# Redesigning a minibinder for an Asp23/Gls24 family protein

How does a small protein grip a surface that mixes greasy side chains, charged groups and an exposed strand edge? Hydrophobic groups need cover from water, while backbone groups need hydrogen-bond partners. This is the problem posed by our target, an Asp23/Gls24 family envelope stress response protein from Actinomycetota.

Target sequence: MVSLKGRKIERGGIIVVTKKKATFIEEKGVRVEIAESVIAATAIENISDIPGIAGFRDGKIDKVVGRLARGKPTKSVIVTPKEKELVDVDLYLVVQPRVSIPKISNSVKKLIKENIQTLTKVNVDNTIIHVSGIDISKS

Starting 77-residue minibinder: PSIEEVVAKIIKKFGMYPLSSEIYYDENGKPVIPVFKEGEKVDPEKVKKALKYMRKKKIKGVLHFQNENGNEIKVEI

Nothing here is measured in a lab; every structure and effect is computed.

The binder's first helix lies against target Ile25, Val32, Ile34, Val38 and Leu119, while its second strand pairs with the target backbone at Arg31, Glu33 and Ala35. Each mutant is built from, and compared with, the current lead, initially this starting design.

## I3V, K9Q, E72H and V75L

Judging by predicted binding, should we keep or toss these mutations?

Result: Toss them; predicted binding worsens sharply.

In the first helix, binder Ile3 packs against target Ile25, Glu26, Glu27, Val30 and Val32. The shorter valine reaches only Glu27 and Val30. Binder Gln9, His72 and Leu75 preserve their predecessors' contacts, with His72 adding packing on target Ala35. The thinner packing at position 3 is a plausible cause, but it is not isolated.

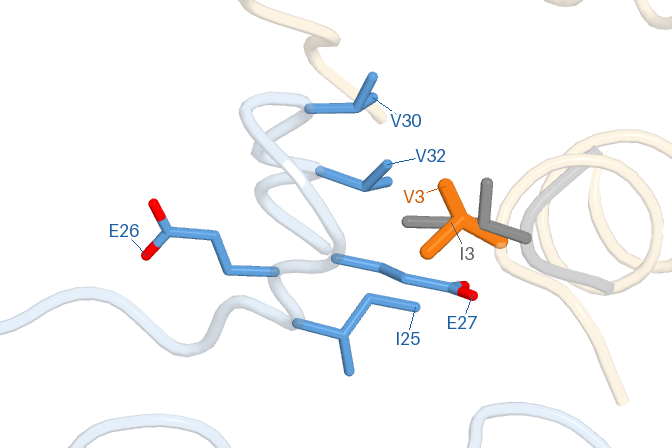
I3V beside target Ile25, Glu27, Val30 and Val32, with the old side chain gray, the new one orange and target residues blue. Each close-up shows one of several predicted models, with close polar atoms joined by dashes; a bond that most other predictions lack is treated as absent in the text.

## E72A

In the model, does E72A tighten or loosen the complex?

Result: It tightens the modelled complex, and this mutant becomes the current lead.

Binder position 72, in the second strand, hydrogen-bonds to target Ala35 backbone to backbone, which alanine does as readily as glutamate. Binder Gly70 gains a backbone hydrogen bond to target Ser37, while binder Asn69 eases away from target Arg70. Shedding a long, charged side chain may help the strand settle.

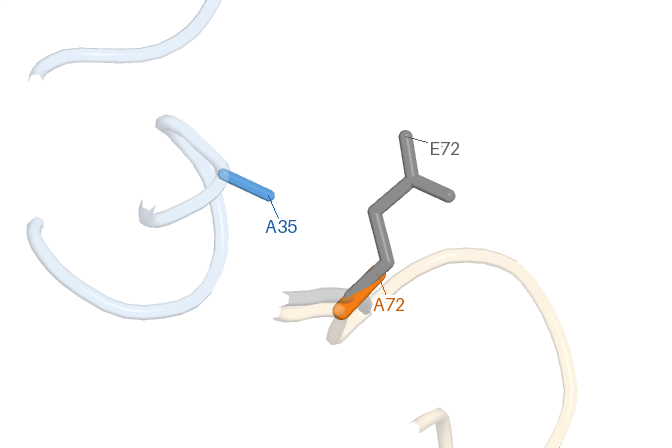
E72A beside target Ala35.

## I10Y, N69Q, A72T and I73F

Do these mutations weaken predicted binding?

Result: Yes, greatly.

In the current lead, binder Ile10 in the helix and Ile73 in the strand both pack on target Ile34. The mutant has no reliable docked position, so its contacts cannot be read. Two aromatic rings may crowd that shared spot, although the mutations at binder positions 69 and 72 could contribute.

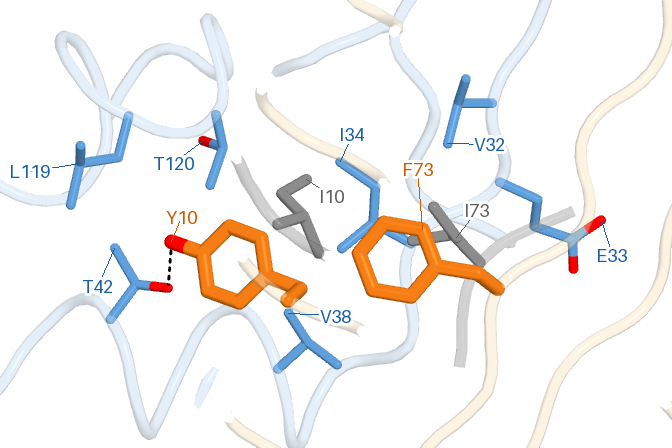
I10Y and I73F with target residues including Val32, Ile34, Val38 and Leu119.

## I10V, A72L, E76R and I77M

For predicted binding, is this set one to keep or toss?

Result: Toss it; predicted binding worsens.

Binder Val10 still touches target Leu119 but no longer reaches Ile34. Along the binder strand, Leu72 and Arg76 keep their backbone pairing, and Met77 still covers target Val30. The binder shifts, and its Gly70 and Asn71 lose hydrogen bonds. E76R removes a like-charge pairing with target Glu33, but any benefit is apparently outweighed.

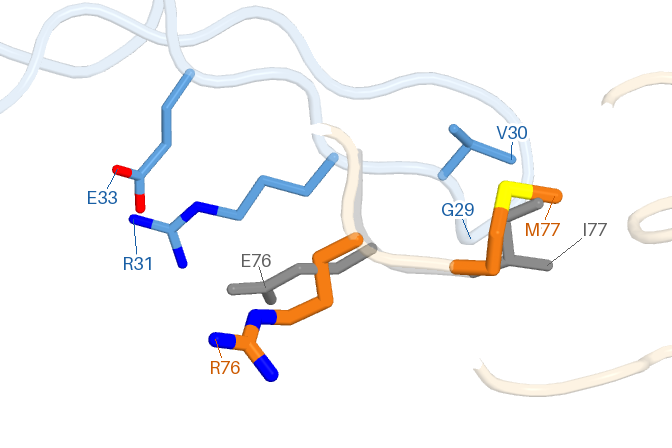
E76R and I77M beside target Val30, Arg31 and Glu33.

## M16L, R55K, E68Y and I73M

Do these mutations tighten or loosen the modelled complex?

Result: They loosen it considerably in the model.

In the current lead, binder Arg55, in the second helix, packs on target Lys28 and Val30, and binder Ile73 on target Ile34. The binder's loop residues Met16 and Glu68 graze target Val38 and Arg70, respectively. None of the replacements holds a steady contact. The binder moves, and its Pro1, Ile3 and Ile10 lose contacts too, so these conservative-looking swaps and the added ring cannot be judged separately.

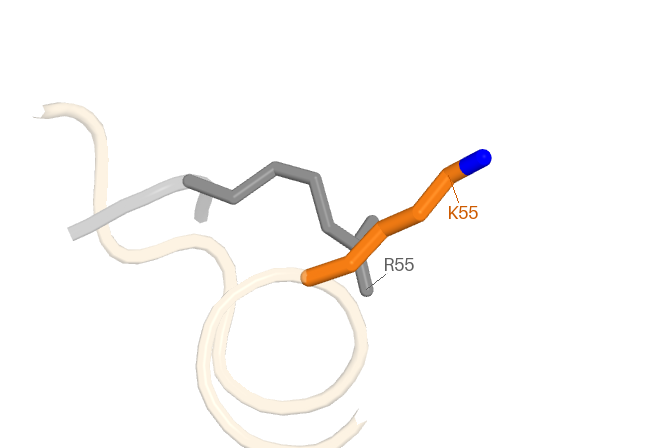
R55K, with the old binder laid onto the new pose and no target residue close enough to draw.

## I10Y, K13H, F14L and E68D

Is this mutant predicted to be a weaker binder?

Result: Yes, a far weaker one in the model.

Three mutations fall on the helix face that meets the target. There, binder Ile10 covers target Ile34 and Leu119, binder Lys13 forms a salt bridge with target Glu45, and binder Phe14 covers target Val38 and Ala41. The mutant finds no convincing placement. Histidine, shorter and mostly neutral, is probably a poor substitute in that salt bridge, but the hydrophobic positions change too.

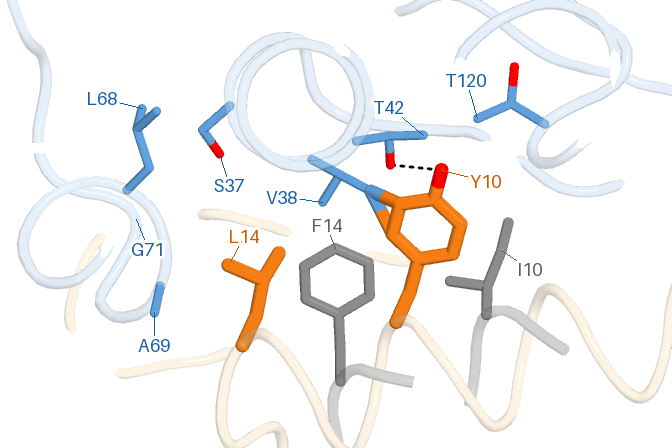
I10Y and F14L with target residues including Ser37, Val38, Thr42 and Thr120.

## V75R

On predicted binding, do we keep or toss V75R?

Result: Toss it; predicted binding drops steeply.

Binder Val75 projects from the paired strand onto target Val32. With arginine there, no dependable complex emerges. The likely reason is that a long, charged side chain must be buried in a small hydrophobic space, giving up water for little return.

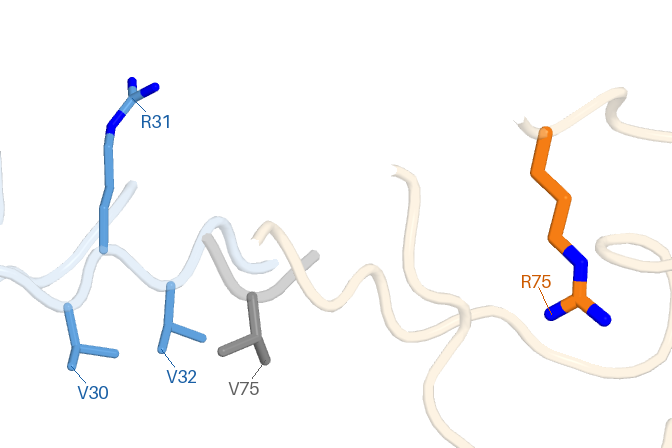
V75R laid onto the earlier design's pose, beside target Val30, Arg31 and Val32.

## N69F

Does N69F tighten or loosen the computed complex?

Result: Neither; predicted binding is about the same, and the current lead stays.

In a binder loop, Asn69 only brushes target Arg70, whereas phenylalanine packs against it. Meanwhile, binder Gly70 loses its hydrogen bond to target Ser37, and binder Asn71 loses those to the backbone of target Val38 and Leu68. Gain and loss may cancel.

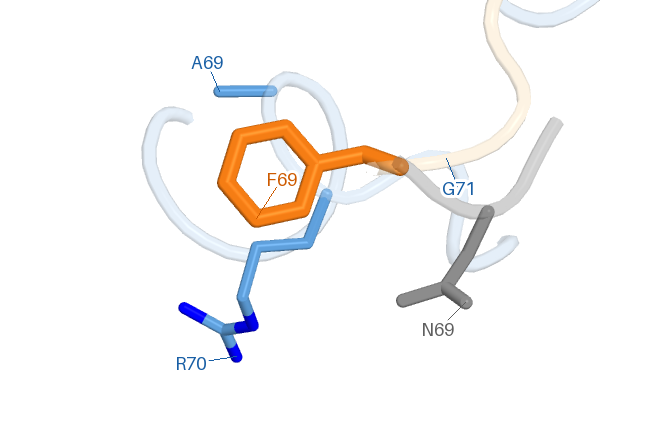
N69F beside target Ala69, Arg70 and Gly71.

## N71Q

Does N71Q make the binder weaker in the model?

Result: No, it is predicted to be stronger, and becomes the current lead.

Binder Asn71, near the start of the second strand, hydrogen-bonds to target Ser37 and the backbone of Val38, Leu68 and Ala69. Glutamine, one carbon longer, gives up those bonds and packs on Ser37 and Val38. The contacts do not clearly explain the gain, though hydrogen bonds that merely replace ones to water can be worth little.

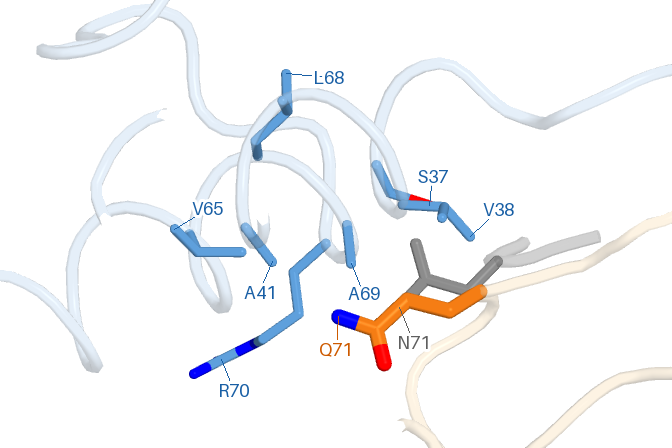
N71Q with target residues including Ser37, Val38, Leu68 and Ala69.

## K9Q

Going by predicted binding, keep or toss K9Q?

Result: Either; predicted binding is essentially unaffected, and the current lead retains lysine.

Binder Lys9, in the first helix, now only skims target Leu119. Glutamine hydrogen-bonds to that residue's backbone, to no evident advantage. This suggests that K9Q was not the main problem in the first mutant.

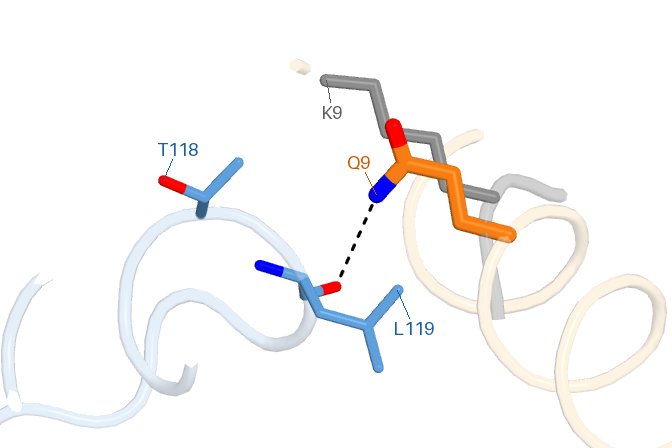
K9Q beside target Thr118 and Leu119.

## Y53E

In the model, does Y53E tighten or loosen the complex?

Result: Neither; the modelled complex is about as tight, so the mutation is left behind.

Binder position 53 lies in the second helix, where neither tyrosine nor glutamate makes a lasting target contact. That probably explains why so large a chemical change passes unnoticed.

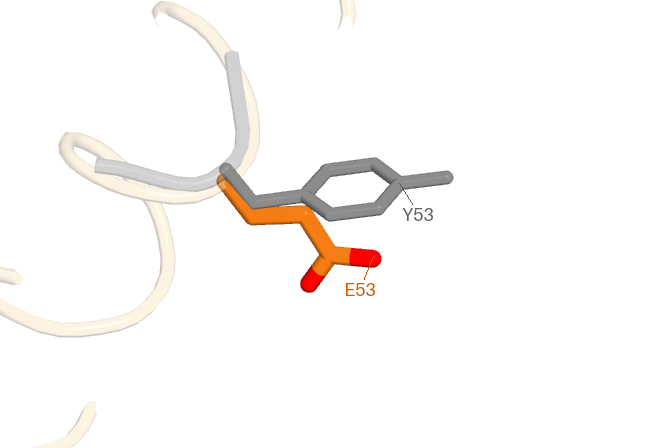
Y53E, with no target residue close enough to draw.

## M16Y

Does M16Y weaken predicted binding?

Result: Yes, by a wide margin.

Methionine and tyrosine at this binder loop position both just graze target Val38. Elsewhere, binder Phe14 loses target Ala41, and binder Pro1 and Gly70 lose hydrogen bonds, while binder Asn69, Gln71 and Ile73 gain contacts. The ring may disturb how the helix sits, but the local contact does not explain so large a loss.

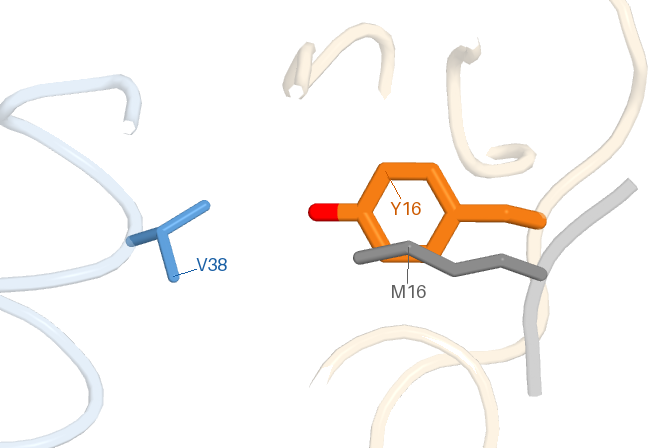
M16Y beside target Val38.

## R55P

Is R55P one to keep or toss for predicted binding?

Result: Toss it; predicted binding is much worse.

Binder Arg55 packs on target Lys28 despite their like charges. With proline, the binder has no credible docking position. Proline cannot donate the backbone hydrogen bond a helix needs, so it may distort the second helix as well as remove this packing.

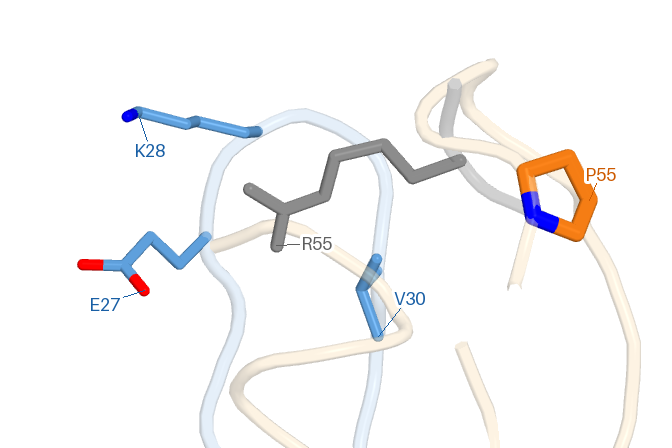
R55P laid onto the earlier design's pose, beside target Glu27, Lys28 and Val30.

## P1E

Does P1E tighten or loosen the predicted complex?

Result: Neither; predicted binding hardly moves, and proline stays.

At the binder's N-terminus, glutamate loses proline's packing on target Lys121 but preserves the backbone hydrogen bond to it. Binder Lys9 gains a bond to the backbone of target Thr118. The first side chain seems to matter little.

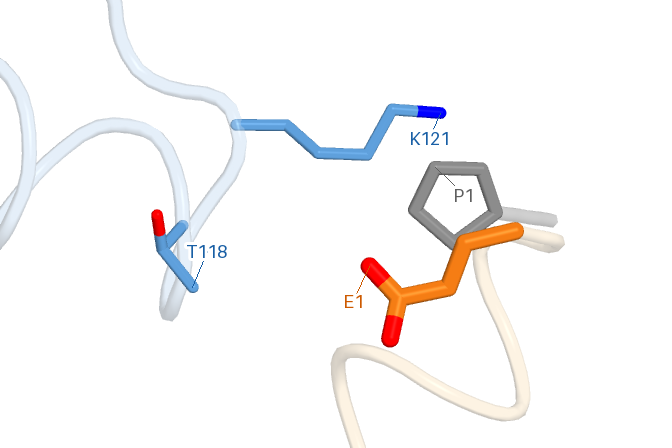
P1E beside target Thr118 and Lys121.

## I73M

Is the I73M mutant a weaker binder in the model?

Result: No, predicted binding is about unchanged, and the current lead keeps isoleucine.

Binder Ile73 packs on target Ile34, whereas flexible methionine rests on Val32. Binder Gly70 loses its bond to target Ser37. One hydrophobic contact apparently substitutes for another, so I73M alone seems unlikely to explain the earlier mutant containing it.

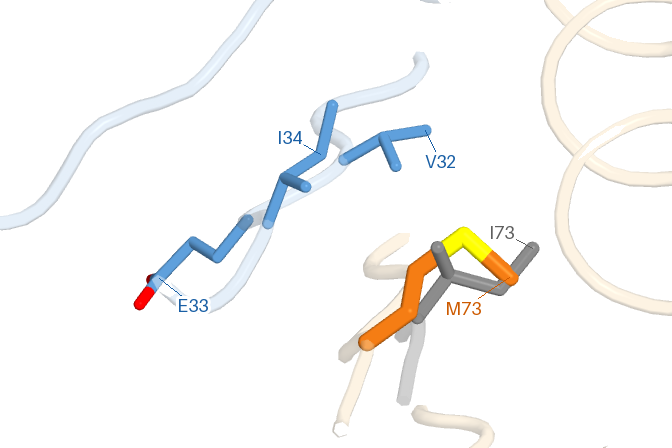
I73M beside target Val32, Glu33 and Ile34.

## S2D, E4V, K46E and L63Q

As far as predicted binding goes, keep or toss these mutations?

Result: Keep them; predicted binding improves, making this the current lead.

Binder positions 4, 46 and 63, in the first helix, second helix and first strand, have no steady target contact before or after. Binder Ser2 grazes target Glu27, and aspartate puts a like charge near it. Binder Gly70 also loses its bond to target Ser37. These contacts do not account for the gain. An effect on the binder's own fold is possible, and no single mutation can be credited.

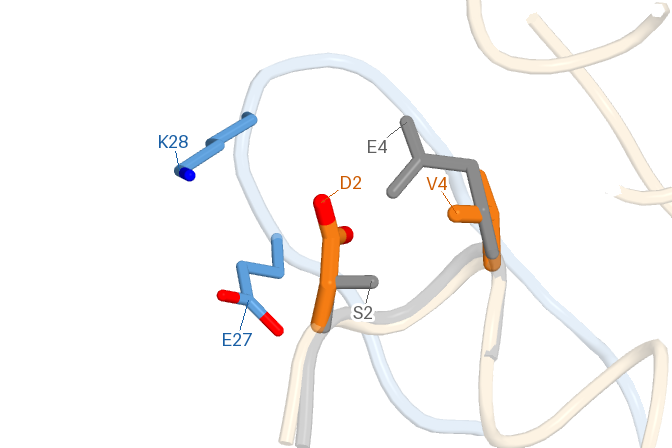
S2D and E4V beside target Glu27 and Lys28.

## I10F, K13E, G70F and I73E

In the model, do these mutations tighten or loosen the complex?

Result: They loosen the modelled complex drastically.

No trustworthy placement remains. K13E reverses the charge facing target Glu45, and I73E puts a carboxylate where the binder covers target Ile34. Rings also replace binder Ile10, over that same isoleucine, and binder Gly70, beside target Ser37. Repulsion, buried charge and crowding could each contribute.

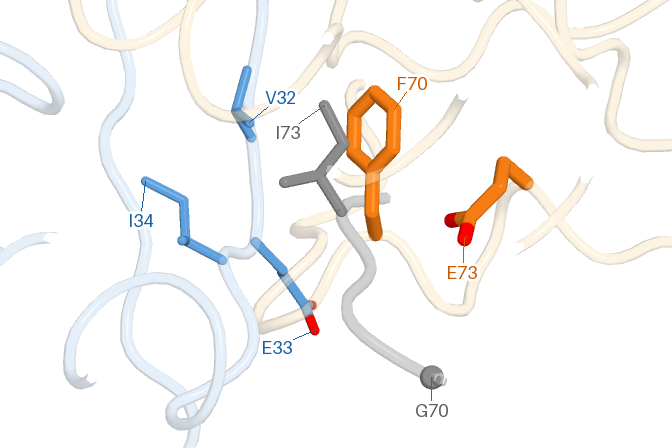
I73E and G70F laid onto the earlier design's pose, beside target Val32, Glu33 and Ile34.

## F14I

Does F14I make predicted binding weaker?

Result: Yes, much weaker.

From the first helix, binder Phe14 spans target Val38 and Ala41. Isoleucine reaches only Val38. Both side chains are hydrophobic, so the ring's reach and shape are probably what count.

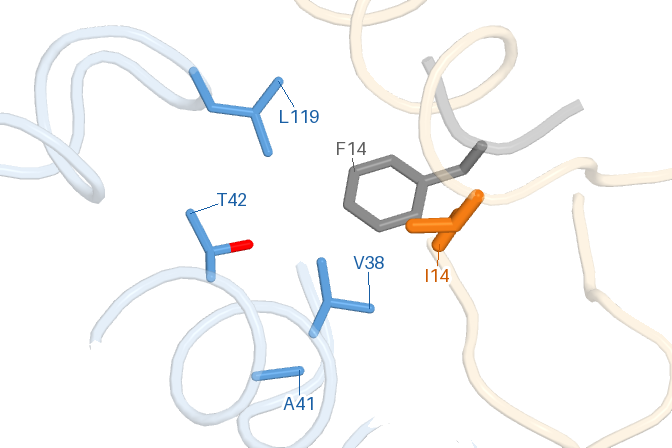
F14I beside target Val38, Ala41, Thr42 and Leu119.

## What this target wants

The best design carries S2D, E4V, K46E, L63Q, N71Q and E72A, and its predicted binding is far better than that of the start.

Final sequence: PDIVEVVAKIIKKFGMYPLSSEIYYDENGKPVIPVFKEGEKVDPEEVKKALKYMRKKKIKGVQHFQNENGQAIKVEI

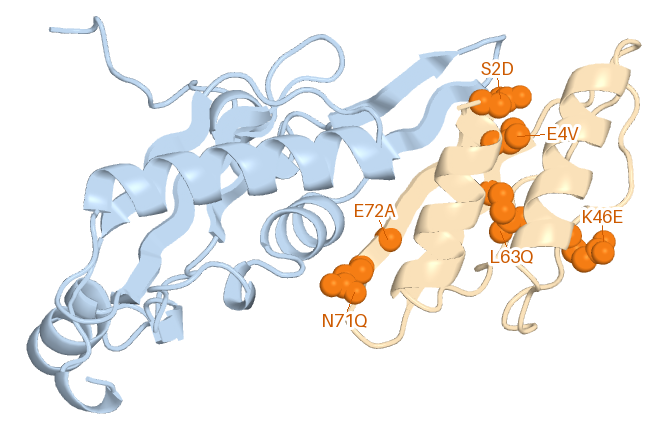
The final complex, with the target pale blue, the binder pale orange and side chains that differ from the start as orange spheres.

The predictions favor a close-fitting hydrophobic face, made of binder Ile3, Val6, Val7, Ile10 and Phe14 in the helix and Ile73, Val75 and Ile77 in the strand. The clearest evidence supports a ring at 14 and a nonpolar side chain at 75, while 73 also accepts methionine. Isoleucine at 3 and 10 and lysine at 13, opposite target Glu45, look worth keeping, though they are only changed in groups.

They also favor a binder strand paired through the backbone of positions 72, 74 and 76, with alanine over glutamate at 72 and glutamine over asparagine at 71. Binder positions 1, 9, 53 and 69 tolerate the single mutations tried.

In these models, the things to avoid are charge or reduced coverage on the hydrophobic face, proline at binder position 55, tyrosine at 16 and, less certainly, aromatic rings at 10.